Substitutions in a minibinder designed against a DUF488 domain-containing protein

A tryptophan in an arginine-bearing loop was the most distinctive residue of the site on the target, a DUF488 domain-containing protein. The starting design was a 92-residue minibinder with three helices. All structures and outcomes here were computed, so each verdict reflects a predicted interface and not a measured affinity.

Target sequence: MSAKVPNTNVRLKRAYETPAADDGARILVDRLWPRAVSKQALALDKWMKDIAPSTGLRRWFEHDPGRWHEFCRRYAAEVQEHQDLLDELRARARKGRITLVFSARDEVHNDAVALRDFILHGLADREDAKVQRK

Starting binder sequence: MNDKLFKKILKKAEKEGKKMLKDFREMDPDISDDEYINILMEAIAVELIKKKHADKLSKEEKEEIKKLMDKYYDKYEEIVEEKELKAEEKNQ

Structure prediction before any mutation:
């Protein structure tokens, strides 16, 4: 149906990394504004906080690697309630690079990693994919 | 931390909050005044530790500012969670 999103069009960056010219559209995907960082420093095009996992799911997960598979499953279910936001991310990523900005210290097991997978592979492709880090 | 430092942070946050809230609402139209003020107060507390005066602060003063940073951010997080619970009740 829709053209696939190229893998290289969805970048991940921590909020504390310097923005790069080739980041494309910079989209904050945390529910909470990152600690101690200015709007200017983030250089965001959008804050899409409603795509972020619920506070309860985030607190339950606490970046515990043993909970990663279940976190991704439950987060995918939450994203289904915001399909319009996922569709927007996919549409932007088809046109050019987007960078998902996040604040988590664990760069391997975080919600932005899972969301990138949803953007690239959709929610329906989950059962065959290991949730892979880039 | 004494009342003077807290009042200084609060006064600066109120002044800068009025000037910058408009810009922040472009990013989040639904942000409440309480959410924004706590984000700003945390950011200003961090600025006080990182500023040119940081090496003039005692160990105790730095620890008090860190406690305020955590207090403001914890309050911000609490407000966000309360909004989520209200939104869930409305959808029931």
């Amino acid at each position: 149906m829709s053209a696939k999103v190229p893998n290289t069009n969805v970048r991940l960056k921590r909020a504390y990394e310097t923005p790069a010219a080739d980041d494309g559209a910079r989209i904050l995907v945390d529910r909470l504004w990152p600690r101690a960082v200015s709007k200017q420093a983030l250089a965001l095009d959008k804050w899409m906080k409603d795509i972020a996992p619920s506070t309860g799911l985030r607190r339950w997960f606490e970046h515990d690697p043993g909970r990663w598979h279940e976190f991704c499953r439950r987060y995918a279910a939450e994203v289904q309630e915001h399909q319009d936001l996922l569709d927007e991310l996919r549409a932007r990523a088809r046109k050019g690079r987007i960078t998902l900005v996040f604040s988590a210290r664990d760069e391997v097991h975080n919600d932005a990693v899972a969301l990138r997978d949803f953007i690239l592979h959709g929610l329906a492709d989950r059962e065959d994919a290991k949730v892979q880090r880039k | 931390m004494n009342d003077k430092l807290f009042k200084k942070i609060l006064k600066k946050a109120e002044k800068e909050g009025k000037k910058m809230l408009k810009d922040f609402r472009e990013m989040d139209p639904d942000i409440s005044d309480d959410e924004y003020i706590n984000i700003l107060m945390e950011a200003i507390a961090v600025e006080l530790i990182k500023k040119k005066h940081a090496d003039k602060l005692s160990k105790e003063e730095k620890e008090e500012i860190k406690k305020l940073m955590d207090k403001y951010y914890d309050k911000y997080e609490e407000i966000v969670e309360e909004k989520e619970l209200k939104a869930e009740e409305k959808n029931q």

That tryptophan, Trp33, lay against Phe24, Ile39 and Tyr76 of the binder, one from each helix. The binder's first helix also met target Lys39, Leu44 and Trp47, while its second reached target Arg35 and Ala36. The third ran past the tryptophan loop to target Thr55 and Arg59. Each trial made one substitution in the incumbent, the best binder design up to that point.

Trial 1 put proline in place of Val80, in the third helix, and the variant scored far below the incumbent. Valine had rested against target Arg31 and Leu32, but with proline the binder could not be placed reliably on the target. Proline lacks a backbone amide hydrogen, so a disrupted helix was a likely cause.

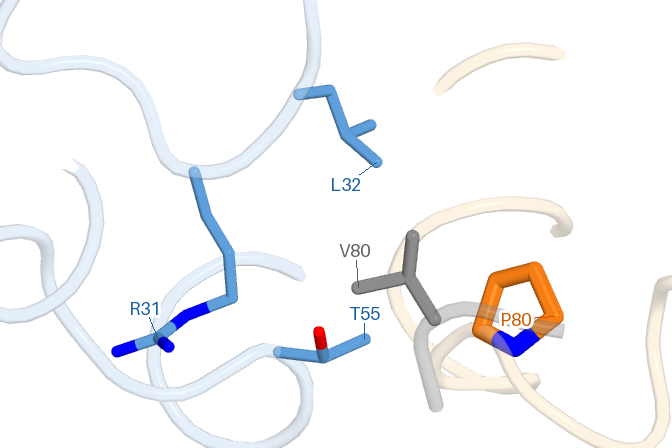
Proline (orange) in place of Val80 (gray), overlaid on the earlier pose, with target Arg31, Leu32 and Thr55 (blue). Each close-up shows one of several predicted models, with close polar atoms joined by dashes; the text counts only contacts that most of the models share.

With leucine in place of Glu84, one turn further along, trial 2 gave a much poorer predicted binder. The glutamate had formed a salt bridge with target Arg31 and hydrogen bonds to the backbone and side chain of target Thr55. Leucine merely leaned on Arg31, and the binder shifted. This polar patch appeared to need a partner that could accept hydrogen bonds.

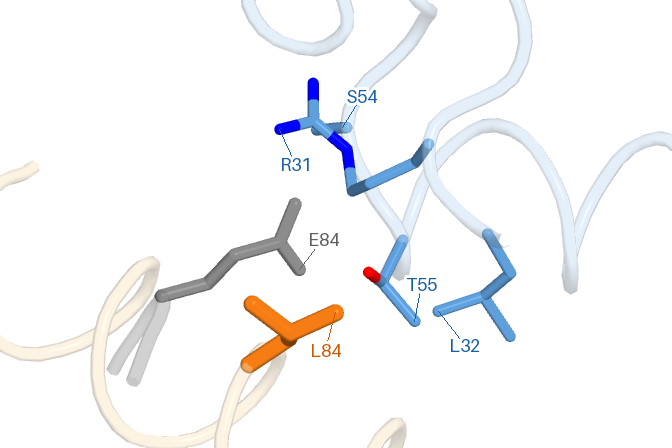
Leucine in place of Glu84, with target Arg31, Leu32, Ser54 and Thr55.

Trial 3, asparagine in place of Met27 in the first helix, scored below the incumbent. Methionine had stretched across target Lys39, Leu44 and Trp47, whereas the short, polar asparagine found no lasting partner. The binder moved, and its neighbouring Asp28 also lost touch with Trp47.

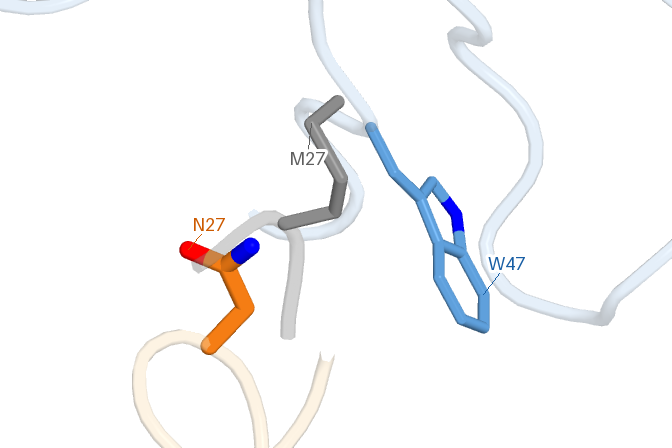
Asparagine in place of Met27, with target Trp47 and the old binder overlaid on the new pose.

In trial 4, threonine in place of Met27 scored about level with the incumbent and was not kept. Threonine stayed against target Trp47 and hydrogen-bonded to target Lys39, as did the backbone of binder Asp23. Its methyl and hydroxyl groups may have suited this mixed surface better than the amide of asparagine.

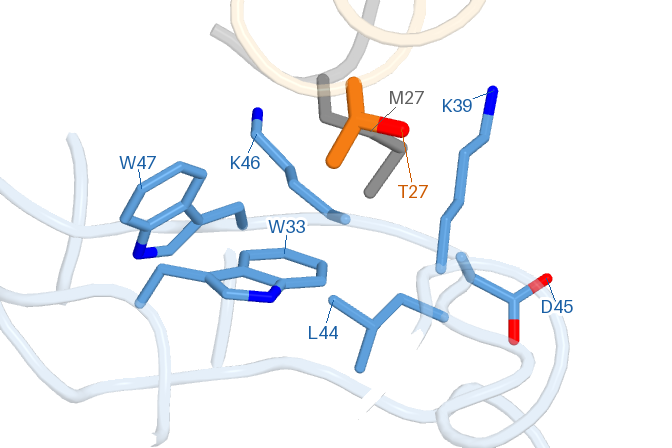
Threonine in place of Met27, with target Trp33, Lys39, Leu44 and Trp47.

Asparagine in place of Glu77, in the third helix, left predicted binding essentially unchanged in trial 5. Both side chains lay against target Leu32, a contact with no evident need for a negative charge. The incumbent kept its glutamate.

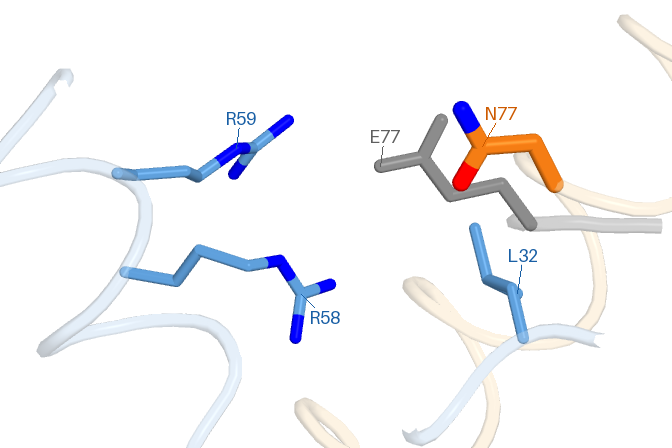
Asparagine in place of Glu77, with target Leu32, Arg58 and Arg59.

Trial 6 introduced methionine in place of Tyr76, and the variant was expected to be a far weaker binder. From the third helix, the tyrosine had pressed against target Leu32 and Trp33 and hydrogen-bonded to the Trp33 backbone. Methionine offered neither a ring nor a hydroxyl, and no dependable arrangement of the complex emerged.

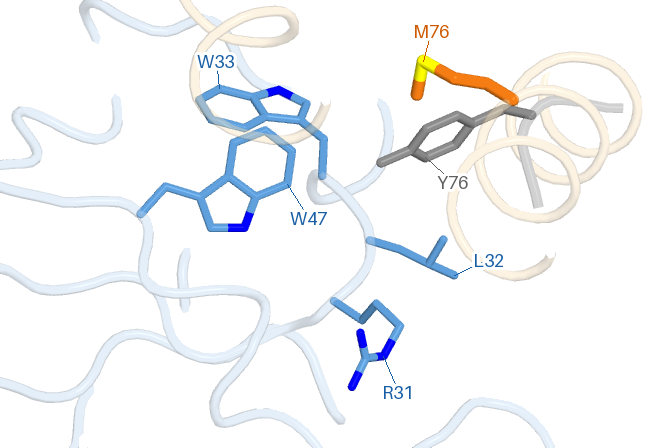
Methionine in place of Tyr76, overlaid on the earlier pose, with target Arg31, Leu32, Trp33 and Trp47.

Isoleucine in place of Tyr76, in trial 7, scored far below the incumbent. It held none of the tyrosine's contacts, and as the binder shifted, its Glu42 lost a hydrogen bond to the backbone of target Ala36. Hydrophobic character alone seemed insufficient at this position.

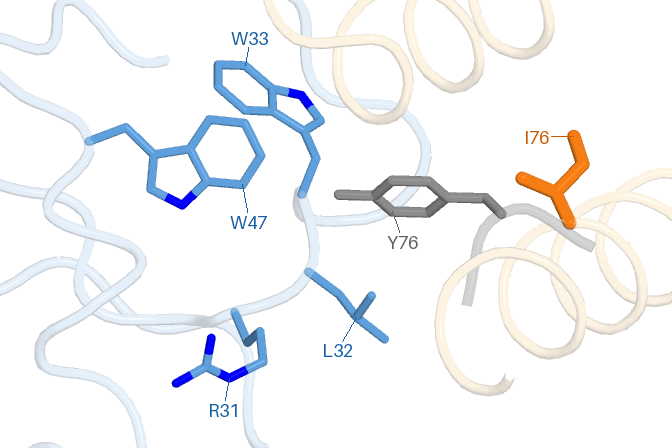
Isoleucine in place of Tyr76, with target Arg31, Leu32, Trp33 and Trp47.

Trial 8 tested glutamine in place of Tyr73, a turn earlier in the same helix, and produced a much poorer predicted binder. This tyrosine had also bonded to the backbone of target Trp33, while lying against target Arg35. The variant's position on the target was too uncertain to assign contacts. Glutamine can form hydrogen bonds too, so the reach and rigidity of the ring probably mattered.

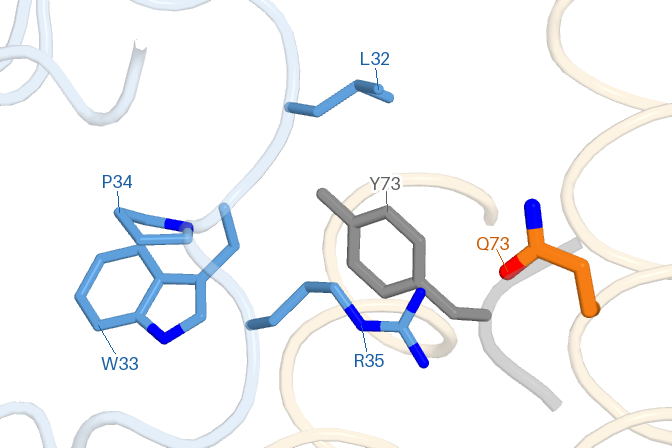
Glutamine in place of Tyr73, overlaid on the earlier pose, with target Leu32, Trp33, Pro34 and Arg35.

In trial 9, aspartate in place of Glu84 scored above the incumbent and was carried forward. The shorter acid kept the salt bridge to target Arg31 and a hydrogen bond to target Thr55, but gave up the bond to that residue's backbone. Binder Glu88 now bonded to this backbone and met target Ser54, and binder Glu81 paired with target Arg58. Binder Val80 left Arg31, while binder Lys83 no longer sat near the like charge of target Lys49. Shortening the side chain while retaining its charge may have let the third helix settle more favorably.

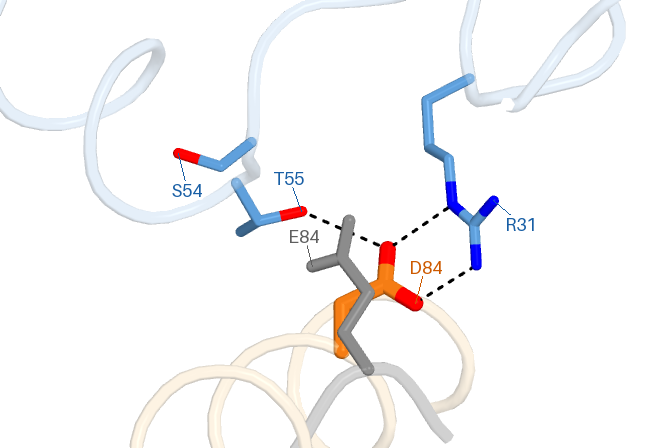
Aspartate in place of Glu84, with target Arg31, Ser54 and Thr55.

Trial 10 put glutamine in place of Glu42, in the second helix, and the result was expected to be a weaker binder than the new incumbent. The glutamate had hydrogen-bonded to the backbone of target Ala36. Glutamine bonded to the backbone of target Pro34 instead and lay against target Arg35 and Ala36. Losing a negative charge near the arginine may have outweighed the added packing.

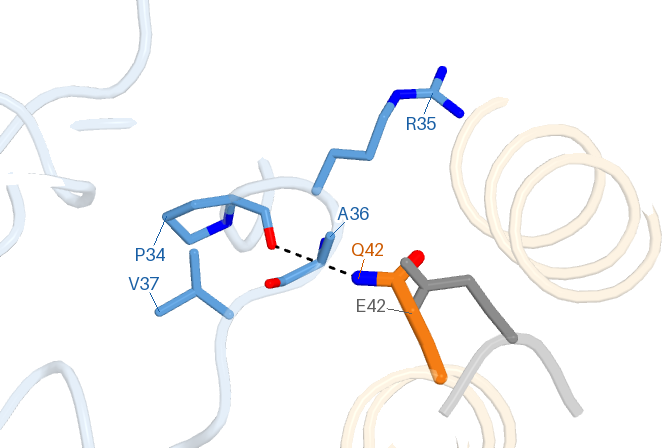
Glutamine in place of Glu42, with target Pro34, Arg35, Ala36 and Val37.

Isoleucine in place of Glu88, near the end of the third helix, made a poorer predicted binder in trial 11. Glutamate had touched target Ser54 and Thr55 and bonded to the backbone at Thr55 and Gly56, whereas isoleucine made no persistent contact. Those backbone groups lie at the start of a target helix, where exposed amides commonly favor a carboxylate. Binder Asp74 and Glu81 also lost salt bridges to target Arg35 and Arg58, respectively.

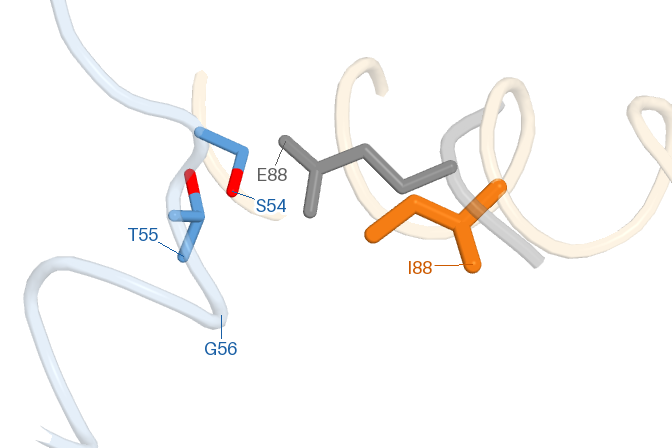
Isoleucine in place of Glu88, with target Ser54, Thr55 and Gly56.

Trial 12, isoleucine in place of Lys62, scored about the same as the incumbent and was set aside. Neither residue engaged the target steadily from this early part of the third helix, consistent with a position outside the interface.

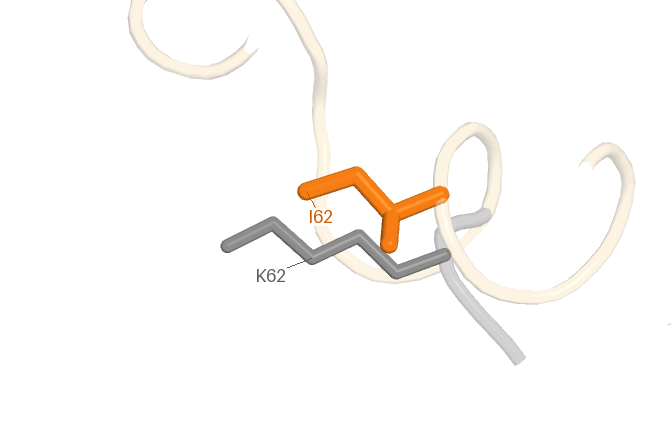
Isoleucine in place of Lys62, with no target residue near enough to draw.

With leucine in place of Phe24, in the first helix, trial 13 gave a better predicted binder, which became the incumbent. Leucine nestled against target Trp33 and Trp47, as phenylalanine had, and binder Asp23 gained a contact with target Lys39. The smaller side chain may have fitted the tryptophans more comfortably, although such similar contacts did not establish the reason.

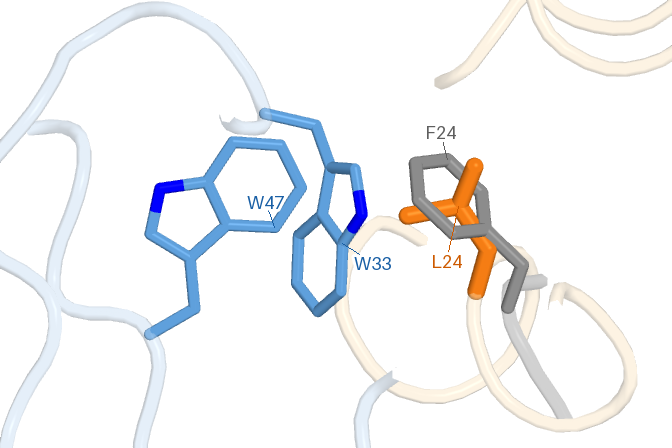
Leucine in place of Phe24, with target Trp33 and Trp47.

Trial 14 introduced glutamate in place of the adjacent Asp23 and scored far below the incumbent. Both acids rested against target Lys39. Elsewhere, binder Met20 lost its contact with target Val37, while binder Tyr73 and Leu85 gained contacts with target Pro34 and Arg59, respectively. These modest changes did not explain so large a drop.

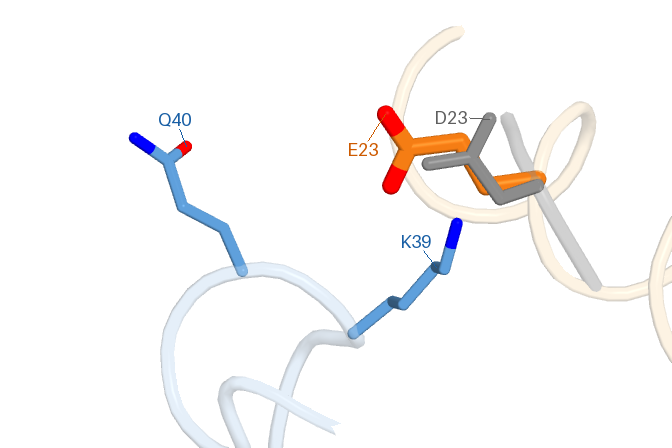
Glutamate in place of Asp23, with target Lys39 and Gln40.

The variant of trial 15, with proline in place of Asp74, was expected to be a much weaker binder. Aspartate had formed a salt bridge with target Arg35, and the variant had no well-defined placement. Besides removing the charge, proline probably distorted the third helix between binder Tyr73 and Tyr76, but the two effects could not be separated.

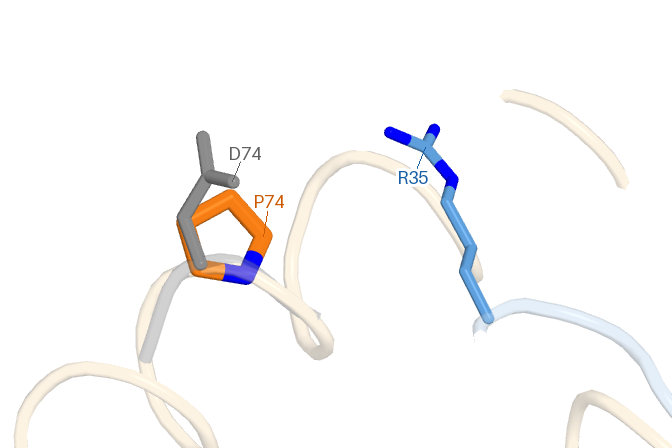
Proline in place of Asp74, with target Arg35.

In trial 16, tryptophan in place of Glu42 scored below the incumbent. The hydrogen bond to the backbone of target Ala36 disappeared, and the large ring found no stable contact of its own. Binder Val46 also came away from Ala36, and binder Met27 from target Trp47. As with glutamine, the result suggested that this loop edge preferred a carboxylate.

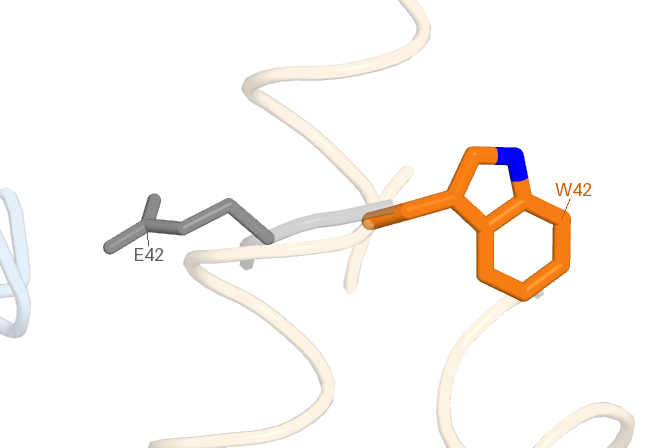
Tryptophan in place of Glu42, with the old binder overlaid on the new pose and no target residue near enough to draw.

Aspartate in place of Glu81, in the third helix, scored on a par with the incumbent in trial 17 and was not adopted. Either acid touched target Thr55 and paired with target Arg58 and Arg59. Aspartate also lay against Arg59, and binder Glu77 gained a salt bridge to Arg58. The flexible arginines apparently accommodated both lengths.

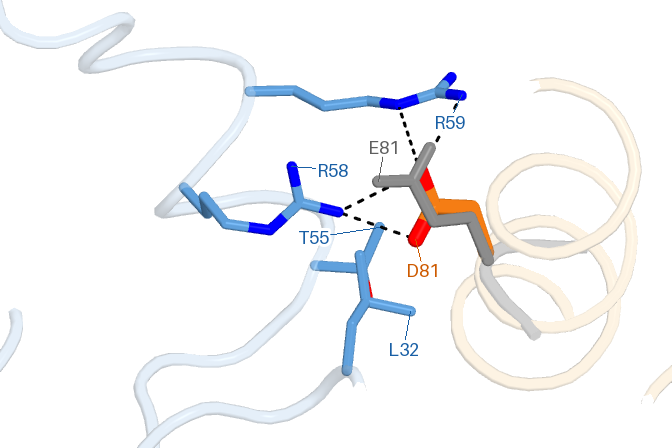
Aspartate in place of Glu81, with target Leu32, Thr55, Arg58 and Arg59.

Trial 18 put leucine in place of Tyr76 and yielded a far poorer predicted binder. The contact with target Leu32 and the bond to the target Trp33 backbone both vanished. In the binder's first helix, Met20, Leu24 and Met27 lost contacts with target Val37, Trp47 and Trp33, respectively. Together with methionine and isoleucine, leucine pointed to a need for tyrosine's ring, its hydroxyl or both.

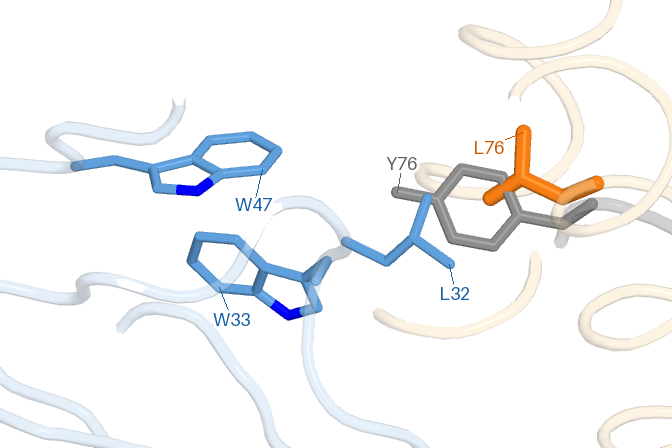
Leucine in place of Tyr76, with target Leu32, Trp33 and Trp47.

Threonine in place of Ile39, in the second helix, scored far below the incumbent in trial 19. Isoleucine had sat against target Trp33, but threonine did not hold that contact, and binder Leu24 parted from target Trp47. The smaller, more polar side chain probably covered the Trp33 ring poorly, and a new salt bridge from binder Asp23 to target Lys39 did not compensate.

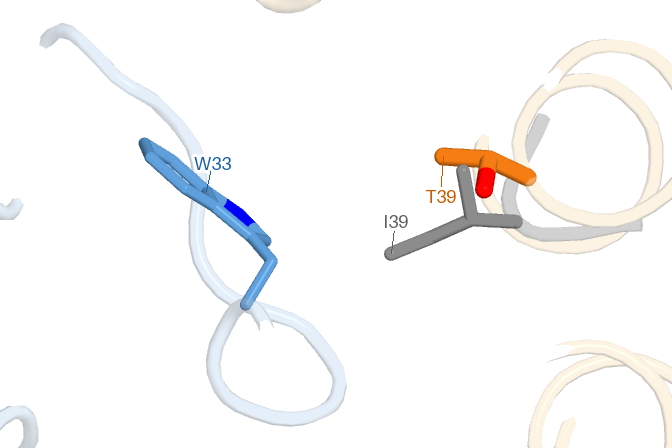
Threonine in place of Ile39, with target Trp33.

The best design overall was that of trial 13, which combined aspartate in place of Glu84 with leucine in place of Phe24. It scored far above the starting design, and its interface was predicted with confidence.

Final binder sequence: MNDKLFKKILKKAEKEGKKMLKDLREMDPDISDDEYINILMEAIAVELIKKKHADKLSKEEKEEIKKLMDKYYDKYEEIVEEKDLKAEEKNQ

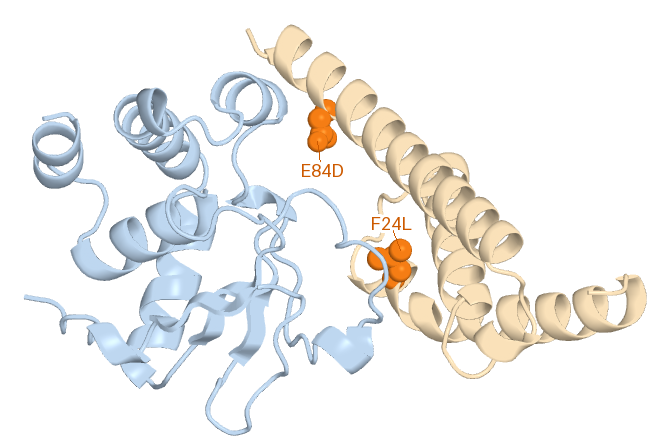
The final complex, with the target pale blue, the binder pale orange, and the substituted side chains Leu24 and Asp84 as orange spheres.

Taken together, the predictions favored a binder that surrounded target Trp33 with nonpolar side chains and hydrogen-bonded to its backbone. Binder Tyr73 and Tyr76 supplied those bonds, and every replacement tried for either was very costly. Binder Ile39 and Leu24 supplied packing, with leucine preferred over phenylalanine at position 24. Binder position 27 accepted methionine or threonine, both of which stayed against target Trp47.

Around this core, the predictions favored acids facing the target's arginines and backbone. On the binder, these were glutamate at 42 for target Ala36, either acid at 81 for target Arg58 and Arg59, aspartate at 84 for target Arg31 and Thr55, and glutamate at 88 for target Thr55 and Gly56. Binder Asp70 and Asp74 paired with target Arg35, and binder Asp28 with target Lys49, although no trial isolated the value of those charges. Binder positions 62 and 77 each tolerated the one change tried. The predictions disfavored proline within the third helix, uncharged replacements at 42, 84 and 88, asparagine at 27, threonine at 39, and lengthening Asp23 to glutamate.